The target is the abortive phage infection protein from Lactobacillus crispatus.

Target sequence: MREININDRTSSIYHYVSTYQNIPIWVIIDHLDFGGLYHFIKELPDQILNKIASDLTPFFFDNNGITLGQRFTPTIMLSFMKNILEIRNVCAHNKRLIEFNCHADAKYLSELHDQYSITASEDRKSFYNTFIIMQCFLSKTEFCILNNTLRKRFKNLNNDLNTISINDIFLKMGFPENWQLRSPLPQ

Starting minibinder sequence: MEVYFVLMEILIDAIDEFPDDEEMIRDLRKKVRPLFLRVYKKNGGNPDVLAIYERFERRFREVYG

Predicted starting complex, target first:
């Protein structure tokens, strides 16, 4: 078996991810009408935008037990929403997630990113980086379903891999090693 | 769905919080209807999606006629 070149679009990594990428992520995101929400919200007056950002902070608390402070600004909120919308569009059009990177880094938010050992100097465009910021916009139930679905899919993929490691796939997608075996998110 | 509800509660409160900015509230009302229709359709005609939109419309009429 020839060695896998992670950047090779015809590689075994691409085949495994494309074949086993049966993820209902876009179904969950699409029920939110995230495209419509983003385009409506981004044009709102600043006083309304500030209230939205403030009132979304309970989502992350429910998912992680961490209260986002006033640093969760409309600018940060909108950068997160834009990247989430990009992931939704990739999923809805059955495009490859393993090679996907958003156009821009999600803006750095220490209360969130430090939980995941992501520094301000690191890229924040990957699938994993976009997945963790979804906690700001999904209920605990919605995010738990998404998280458990992803873990199950990657466990199944790992069981079917022959010549490459699941960690080669995780590296490409920005996940930490052995992510599929990690504990559920904090309550 | 949850973001939609957060948004709609804020818009309902904005009718009372910014009573001197009728032009802004009318612009918000004009823009929110297409959002409501998309969310309503995508959620199988969920009655809670409709109910909060109806609360917004009712409050608007109570304040501005």
């Amino acid at each position: 078996m020839r060695e896998i070149n992670i950047n090779d679009r015809t590689s075994s990594i691409y085949h495994y991810v494309s074949t086993y990428q049966n993820i209902p992520i876009w179904v969950i995101i699409d029920h939110l009408d995230f495209g419509g929400l983003y385009h409506f919200i981004k044009e709102l007056p600043d006083q309304i935008l500030n209230k939205i950002a403030s009132d979304l902070t309970p989502f992350f608390f429910d998912n992680n037990g961490i209260t986002l402070g006033q640093r969760f600004t409309p600018t940060i909120m909108l950068s997160f929403m834009k990247n989430i919308l990009e992931i939704r569009n990739v999923c809805a059009h059955n495009k490859r997630l393993i090679e996907f990177n958003c156009h821009a880094d999600a803006k750095y938010l220490s209360e969130l990113h430090d939980q995941y050992s992501i520094t301000a100097s690191e890229d924040r465009k990957s699938f994993y980086n976009t997945f963790i910021i979804m906690q700001c916009f999904l209920s605990k139930t919605e995010f738990c379903i998404l998280n458990n679905t992803l873990r199950k899919r990657f466990k199944n993929l790992n069981n079917d891999l022959n010549t490459i490691s699941i960690n080669d796939i995780f590296l490409k997608m920005g996940f930490p090693e052995n992510w599929q075996l990690r504990s559920p998110l904090p309550q | 769905m949850e973001v939609y509800f957060v948004l709609m509660e804020i818009l309902i409160d904005a009718i009372d919080e910014f009573p001197d900015d009728e032009e802004m509230i009318r612009d918000l009302r004009k823009k929110v209807r297409p959002l409501f229709l998309r969310v309503y359709k995508k959620n199988g005609g969920n009655p809670d999606v409709l109910a909060i939109y109806e609360r917004f419309e009712r409050r608007f009429r109570e304040v501005y006629g």

All structures and binding outcomes described here are computed predictions, not measurements.

## Design 1

The binder's Glu17, in helix 1, forms a salt bridge with the target's Lys51. What does E17L do?

Prediction: The mutation is predicted to destabilize the complex. Leu17 finds no lasting contact with the target, and losing the charge pair is the likely cost. The starting design remains the template.

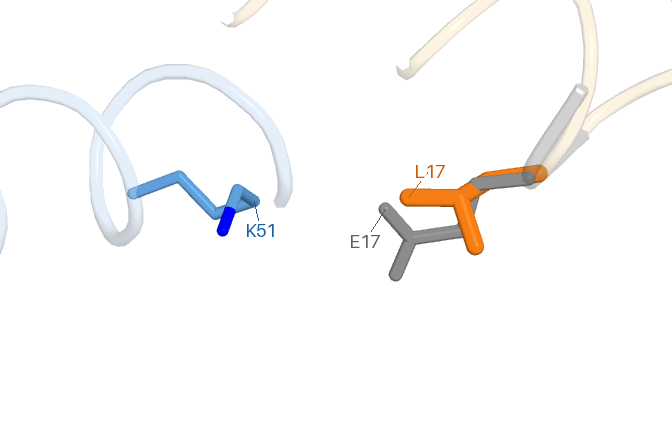
E17L is shown near Lys51, with the old side chain in gray, the new one in orange and target residues in blue. Throughout, dashed lines are the polar contacts of just the one model drawn; some don't hold up in repeat predictions, and the text doesn't count them.

## Design 2

Leu35, in the binder's helix 2, rests against the target's Gly36, Leu37 and Phe40. How does L35I fare?

Prediction: Modelled stability is about the same, and the template stays. Ile35 meets the same residues, suggesting that this patch accepts either shape of nonpolar side chain.

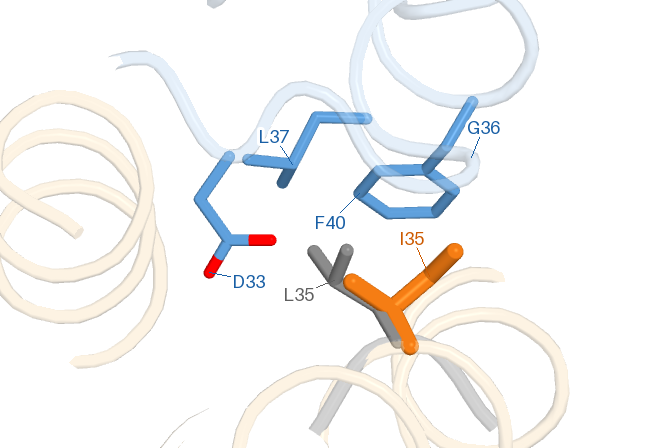
L35I is shown with the target's Gly36, Leu37 and Phe40.

## Design 3

The binder's Leu11 lies against the target's Phe40, and its Met24 against Pro45, while its Leu28 grazes Phe40 and Leu44. What follows from L11F/M24Q/L28M?

Prediction: A large destabilization is predicted, so the set is dropped. Phe11 and Gln24 keep their partners and Met28 still brushes the target's Phe40, but the binder's Leu7 loses that ring. Packing around it may be disturbed, though no single mutation can be blamed.

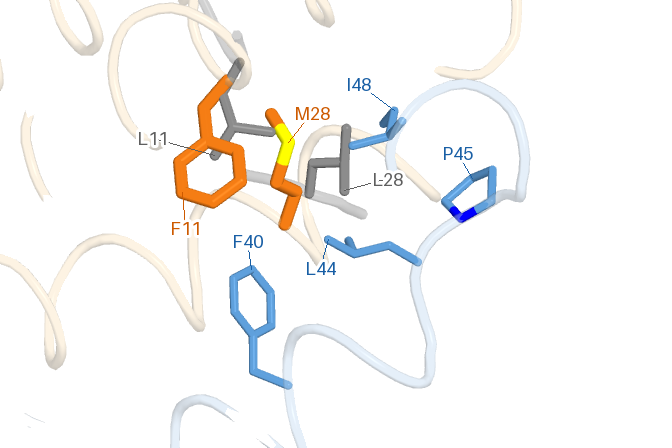
L11F and L28M are shown with the target's Phe40, Leu44, Pro45 and Ile48.

## Design 4

Leu7, in the binder's helix 1, nestles among the target's Phe40, Ile41 and Ile52. What is the effect of L7F?

Prediction: L7F is expected to destabilize the complex and is not kept. Phe7 retains those partners and adds the target's Leu37, but the binder's Val3 loses Leu37 and its Leu35 loses Gly36 and Phe40. The rigid ring probably crowds its neighbors.

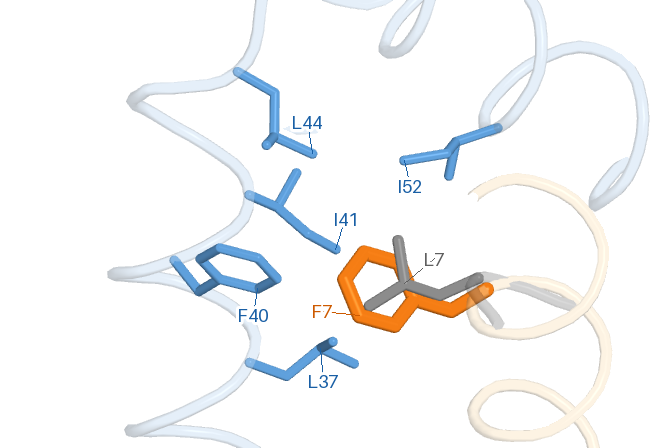
L7F is shown among the target's Leu37, Phe40, Ile41 and Ile52.

## Design 5

Glu2, in the binder's N-terminal loop, touches the target's Phe59 and Ser139. What happens with E2S?

Prediction: E2S is predicted to stabilize the complex and becomes part of the template. Ser2 only skims the target's Leu32 and Phe59, so new packing does not explain the gain. Removing a negative charge near the target's Glu142 may help.

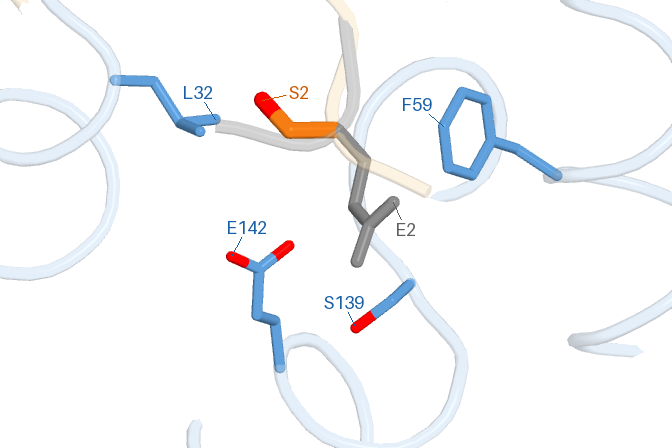
E2S is shown with the target's Leu32, Phe59, Ser139 and Glu142.

## Design 6

Pro19, in the loop between the binder's helices 1 and 2, has no consistent contact with the target. Does P19K matter?

Prediction: The change is predicted to stabilize the complex, and the template now carries E2S/P19K. Lys19 also stays clear of the target, but contacts along helix 1 rearrange: the binder's Ile10 gains the target's Leu56 and its Ala14 gains Lys51, while its Val3 trades Leu37 and Phe137 for Phe59. Replacing the rigid proline may let the helices settle differently.

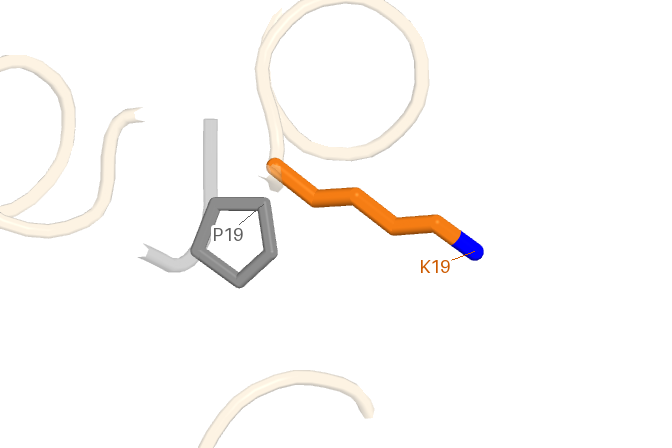
P19K is shown with no target residue close enough to be drawn.

## Design 7

Along the binder's helix 1, Val3 touches the target's Phe59, Leu7 touches Phe40 and Ile52, and Ile10 touches Lys51, Ile52, Asp55 and Leu56. How does V3Y/L7Q/I10Y compare?

Prediction: Together they are predicted to destabilize the complex greatly, and none is kept. The binder shifts, with Tyr3 and Gln7 now against the target's Leu37. Tyr10 hydrogen bonds to the target's Asp55 and the backbone of Lys51 and Ile52. These bonds apparently cannot make up for disrupted nonpolar packing, though the individual effects are unresolved.

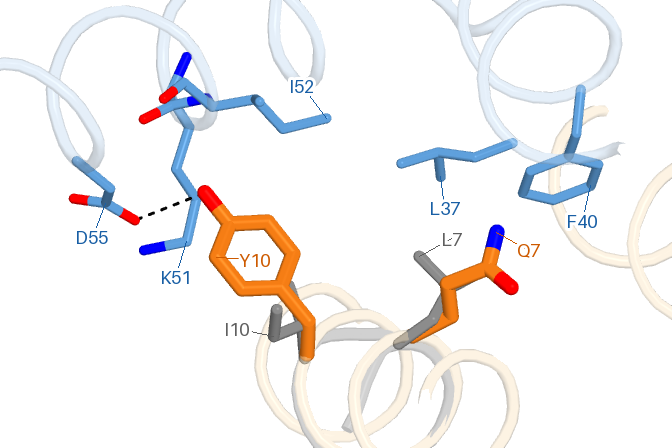
I10Y and L7Q are shown with the target's Leu37, Phe40, Lys51, Ile52 and Asp55, with the old binder laid onto the new pose.

## Design 8

The binder's Ile10 sits against the target's Lys51, Ile52, Asp55 and Leu56. What does I10K do on its own?

Prediction: Computed stability falls sharply, and the template is unchanged. The binder moves, and Lys10 lies along the target's Ile52, Asp55, Leu56 and Phe59 with no salt bridge to Asp55. An unpaired charge on this largely nonpolar surface is probably costly.

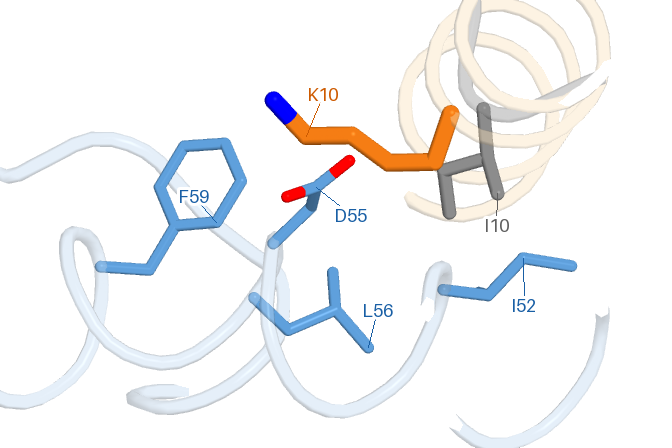
I10K is shown with the target's Ile52, Asp55, Leu56 and Phe59, with the old binder laid onto the new pose.

## Design 9

The binder's Val6 contacts the target's Phe59, its Ala14 contacts Lys51, and its Leu35 contacts Leu37 and Phe40. What comes of V6I/A14G/L35F?

Prediction: This combination is predicted to destabilize the complex severely and is set aside. Ile6 keeps its partner, Phe35 adds the target's Gly36, and Gly14 loses Lys51. Glycine may weaken helix 1, or the larger side chains may fit poorly; the causes cannot be separated.

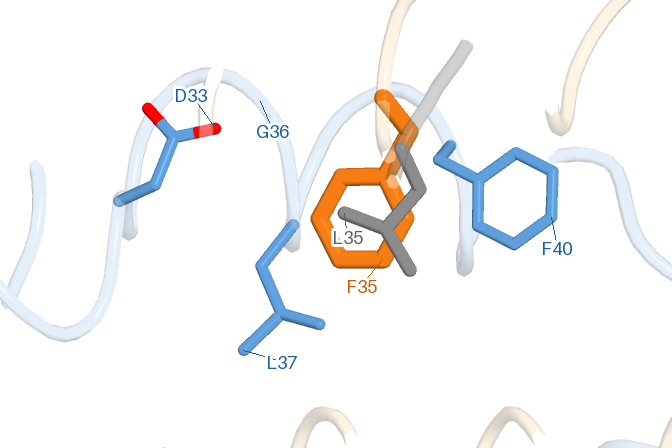
L35F is shown with the target's Gly36, Leu37 and Phe40.

## Design 10

Val3, at the start of the binder's helix 1, leans on the target's Phe59. What is expected of V3E?

Prediction: The model shows essentially no change in stability, so valine stays. Glu3 contacts the target's Leu32 and Phe34 instead. Valine's contribution seems modest, and the flexible glutamate may keep its charge in water.

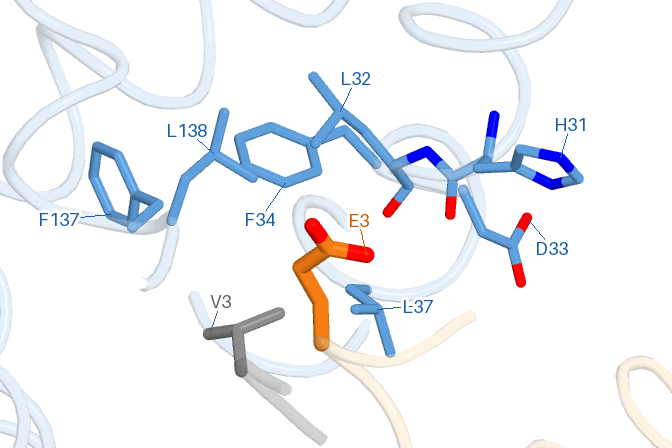
V3E is shown with the target's Leu32, Phe34, Leu37 and Phe137.

## Design 11

Threonine is close in shape to the binder's Val3, which touches the target's Phe59, but has a hydroxyl. How does V3T fare?

Prediction: V3T is predicted neither to stabilize nor to destabilize the complex, and it is not adopted. Thr3 meets the target's Leu32 and Leu37. As with glutamate, the contact with Phe59 appears replaceable.

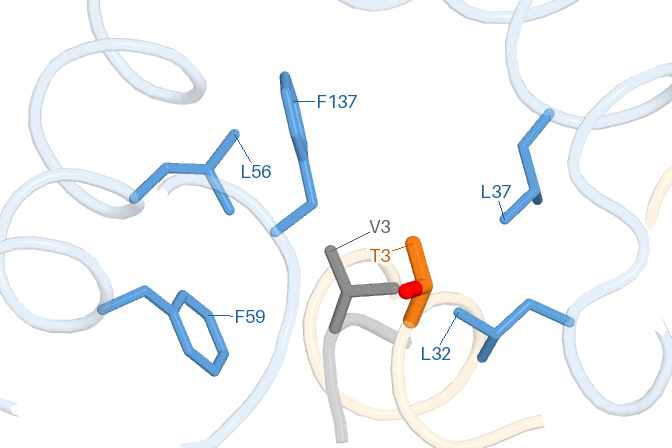
V3T is shown with the target's Leu32, Leu37 and Phe59.

## Design 12

In the binder's helix 2, Lys31 touches the target's Phe40 and hydrogen bonds to the backbone of Glu43. The binder's Leu35 contacts the target's Leu37 and Phe40, and its Arg38 forms a salt bridge with Asp33. What does K31M/L35M/R38Y do?

Prediction: Predicted stability holds roughly steady, and the template stands. Met31 lies against the target's Glu43 and Leu44, Met35 keeps leucine's partners, and Tyr38 reaches Phe40. New packing may offset the lost polar interactions.

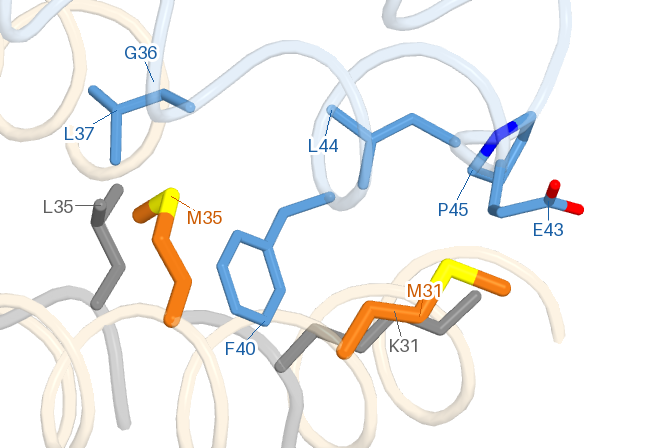
K31M and L35M are shown with the target's Leu37, Phe40, Glu43 and Leu44.

## Design 13

Met1, at the binder's N-terminus, makes only glancing contact with the target's Leu32 and Glu142. What results from M1F?

Prediction: The complex is predicted to be strongly destabilized, so methionine stays. Phe1 settles on the target's Phe59, which the binder's Val3 gives up. Farther along, the binder's Ile10 loses the target's Leu56 and its Ala14 loses Lys51. The ring may pull helix 1 into a poorer position.

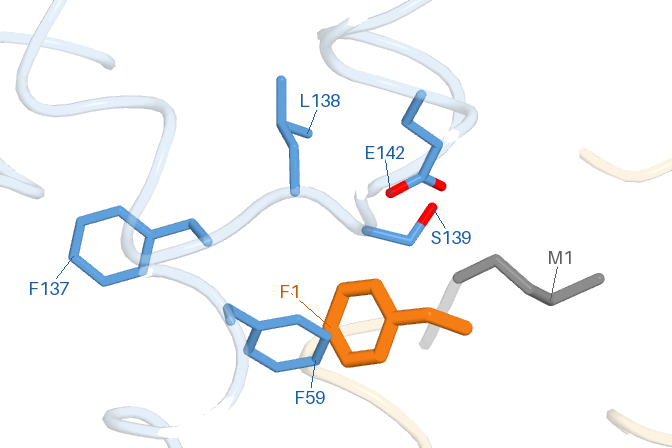
M1F is shown with the target's Phe59, Phe137 and Glu142, with the old binder laid onto the new pose.

## Design 14

The binder's Ile10 contacts the target's Lys51, Ile52, Asp55 and Leu56. What happens when I10V shortens it by one carbon?

Prediction: No appreciable change in stability is predicted, and isoleucine is retained. Val10 keeps only the target's Lys51 and Ile52, while the binder's Val6 also reaches Ile52. Set beside I10K, this suggests that nonpolar character matters more here than exact length.

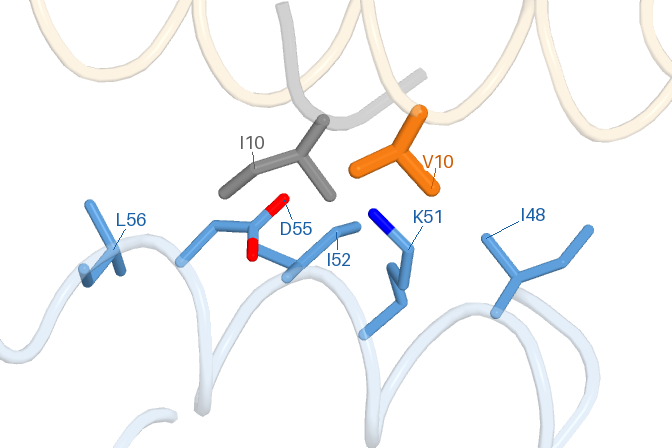
I10V is shown with the target's Lys51, Ile52, Asp55 and Leu56.

## Design 15

In the template, Leu28 of the binder's helix 2 fits against the target's Phe40 and Ile48. What is the effect of L28Q?

Prediction: Glutamine is predicted to destabilize the complex and is not carried forward. Gln28 touches the target's Leu44 in place of leucine's partners. A polar amide is probably a poor match for this greasy patch.

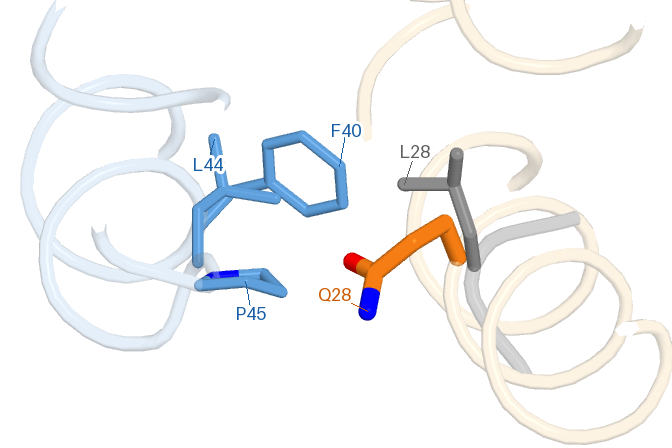
L28Q is shown with the target's Phe40, Leu44 and Pro45, with the old binder laid onto the new pose.

## Design 16

The binder's Ser2 and Val3 both touch the target's Phe59 in the template, and its Met24 covers Pro45, Gln47 and Ile48. How does S2T/V3F/M24L compare?

Prediction: This set is predicted to stabilize the complex and gives the new template. Thr2 just brushes the target's His31 and Glu142, and Leu24 keeps methionine's partners. Phe3 reaches into a hydrophobic pocket formed by the target's Phe34, Leu37, Leu56, Met81 and Phe137. Filling it is a plausible source of the gain, but no design isolates V3F. The improvement comes despite lost salt bridges from the binder's Arg38 and Lys42 to the target's Asp33 and Asp30, respectively.

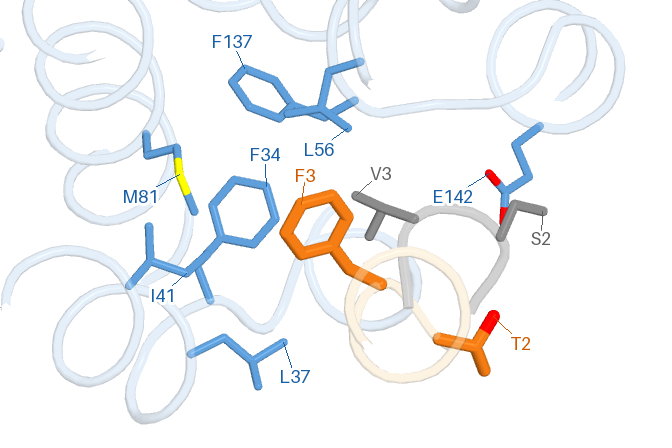
V3F and S2T are shown with the target's Phe34, Leu37, Leu56, Met81, Phe137 and Glu142.

## Design 17

The binder's Leu7 is lodged against the target's Phe40, Ile41 and Ile52. What does L7M do?

Prediction: Computed stability is much as before, so leucine remains. Met7 keeps the target's Ile41 and Ile52 and exchanges Phe40 for Leu37. Its flexible chain can presumably adapt where the ring of Phe7 cannot.

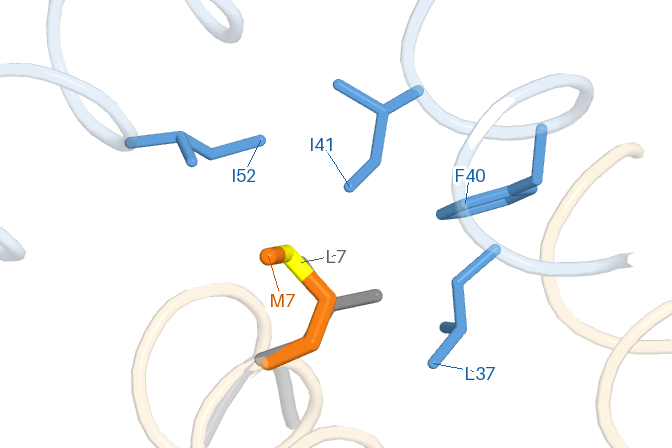
L7M is shown among the target's Leu37, Phe40, Ile41 and Ile52.

## Design 18

Asp13, in the binder's helix 1, touches the target's Lys51 and sits near the like-charged Asp55. What follows from D13G?

Prediction: The predicted effect is neutral, and the mutation is not kept. Gly13 scarcely reaches the target's Lys51. Relief from charge repulsion may balance the lost packing and glycine's cost to the helix.

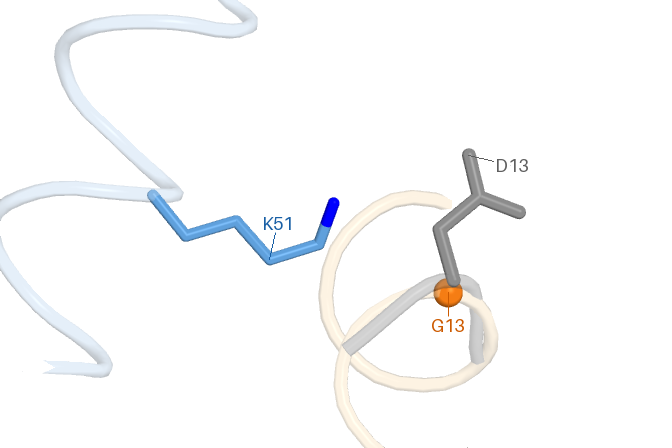
D13G is shown beside the target's Lys51.

## What this target wants

Design 16 is the best overall. It carries E2T/V3F/P19K/M24L relative to the start and is predicted to form a far more stable complex, with a confidently modelled interface.

Final sequence: MTFYFVLMEILIDAIDEFKDDEELIRDLRKKVRPLFLRVYKKNGGNPDVLAIYERFERRFREVYG

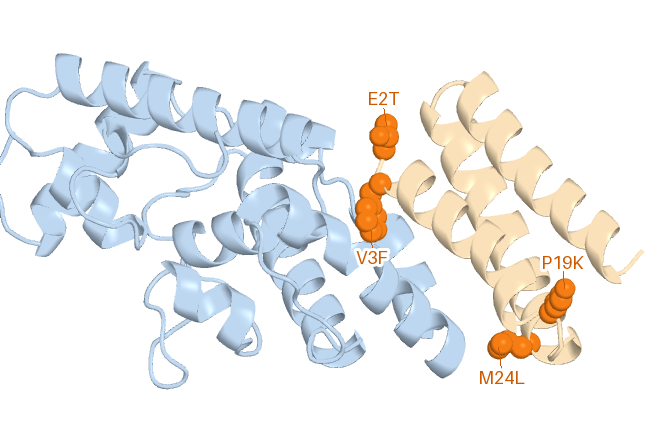
The whole final complex is shown with the target in pale blue, the binder in pale orange and the side chains that differ from the start as orange spheres.

The predictions favor a nonpolar face on the binder's helix 1. The best design places Phe3 in the pocket lined by the target's Phe34, Leu37, Leu56, Met81 and Phe137, although its benefit is seen only alongside other mutations. Position 7 suits leucine or methionine against the target's Ile41 and Ile52, and position 10 suits isoleucine or valine over Ile52. The binder's Val6 and Leu11 extend this face to the target's Phe59 and Phe40.

On helix 2, the predictions favor leucine at binder position 28 and leucine or isoleucine at 35, with Leu24 covering the target's Pro45 and Ile48. At the edges, they favor keeping the binder's Glu17 paired with the target's Lys51, a small uncharged residue at binder position 2, and lysine over proline at 19. The salt bridge from the binder's Arg38 appears dispensable.

The predictions argue against phenylalanine at binder position 1 or 7, lysine at 10, leucine at 17 and glutamine at 28. Added contacts seem to help only when the surrounding nonpolar packing stays well seated.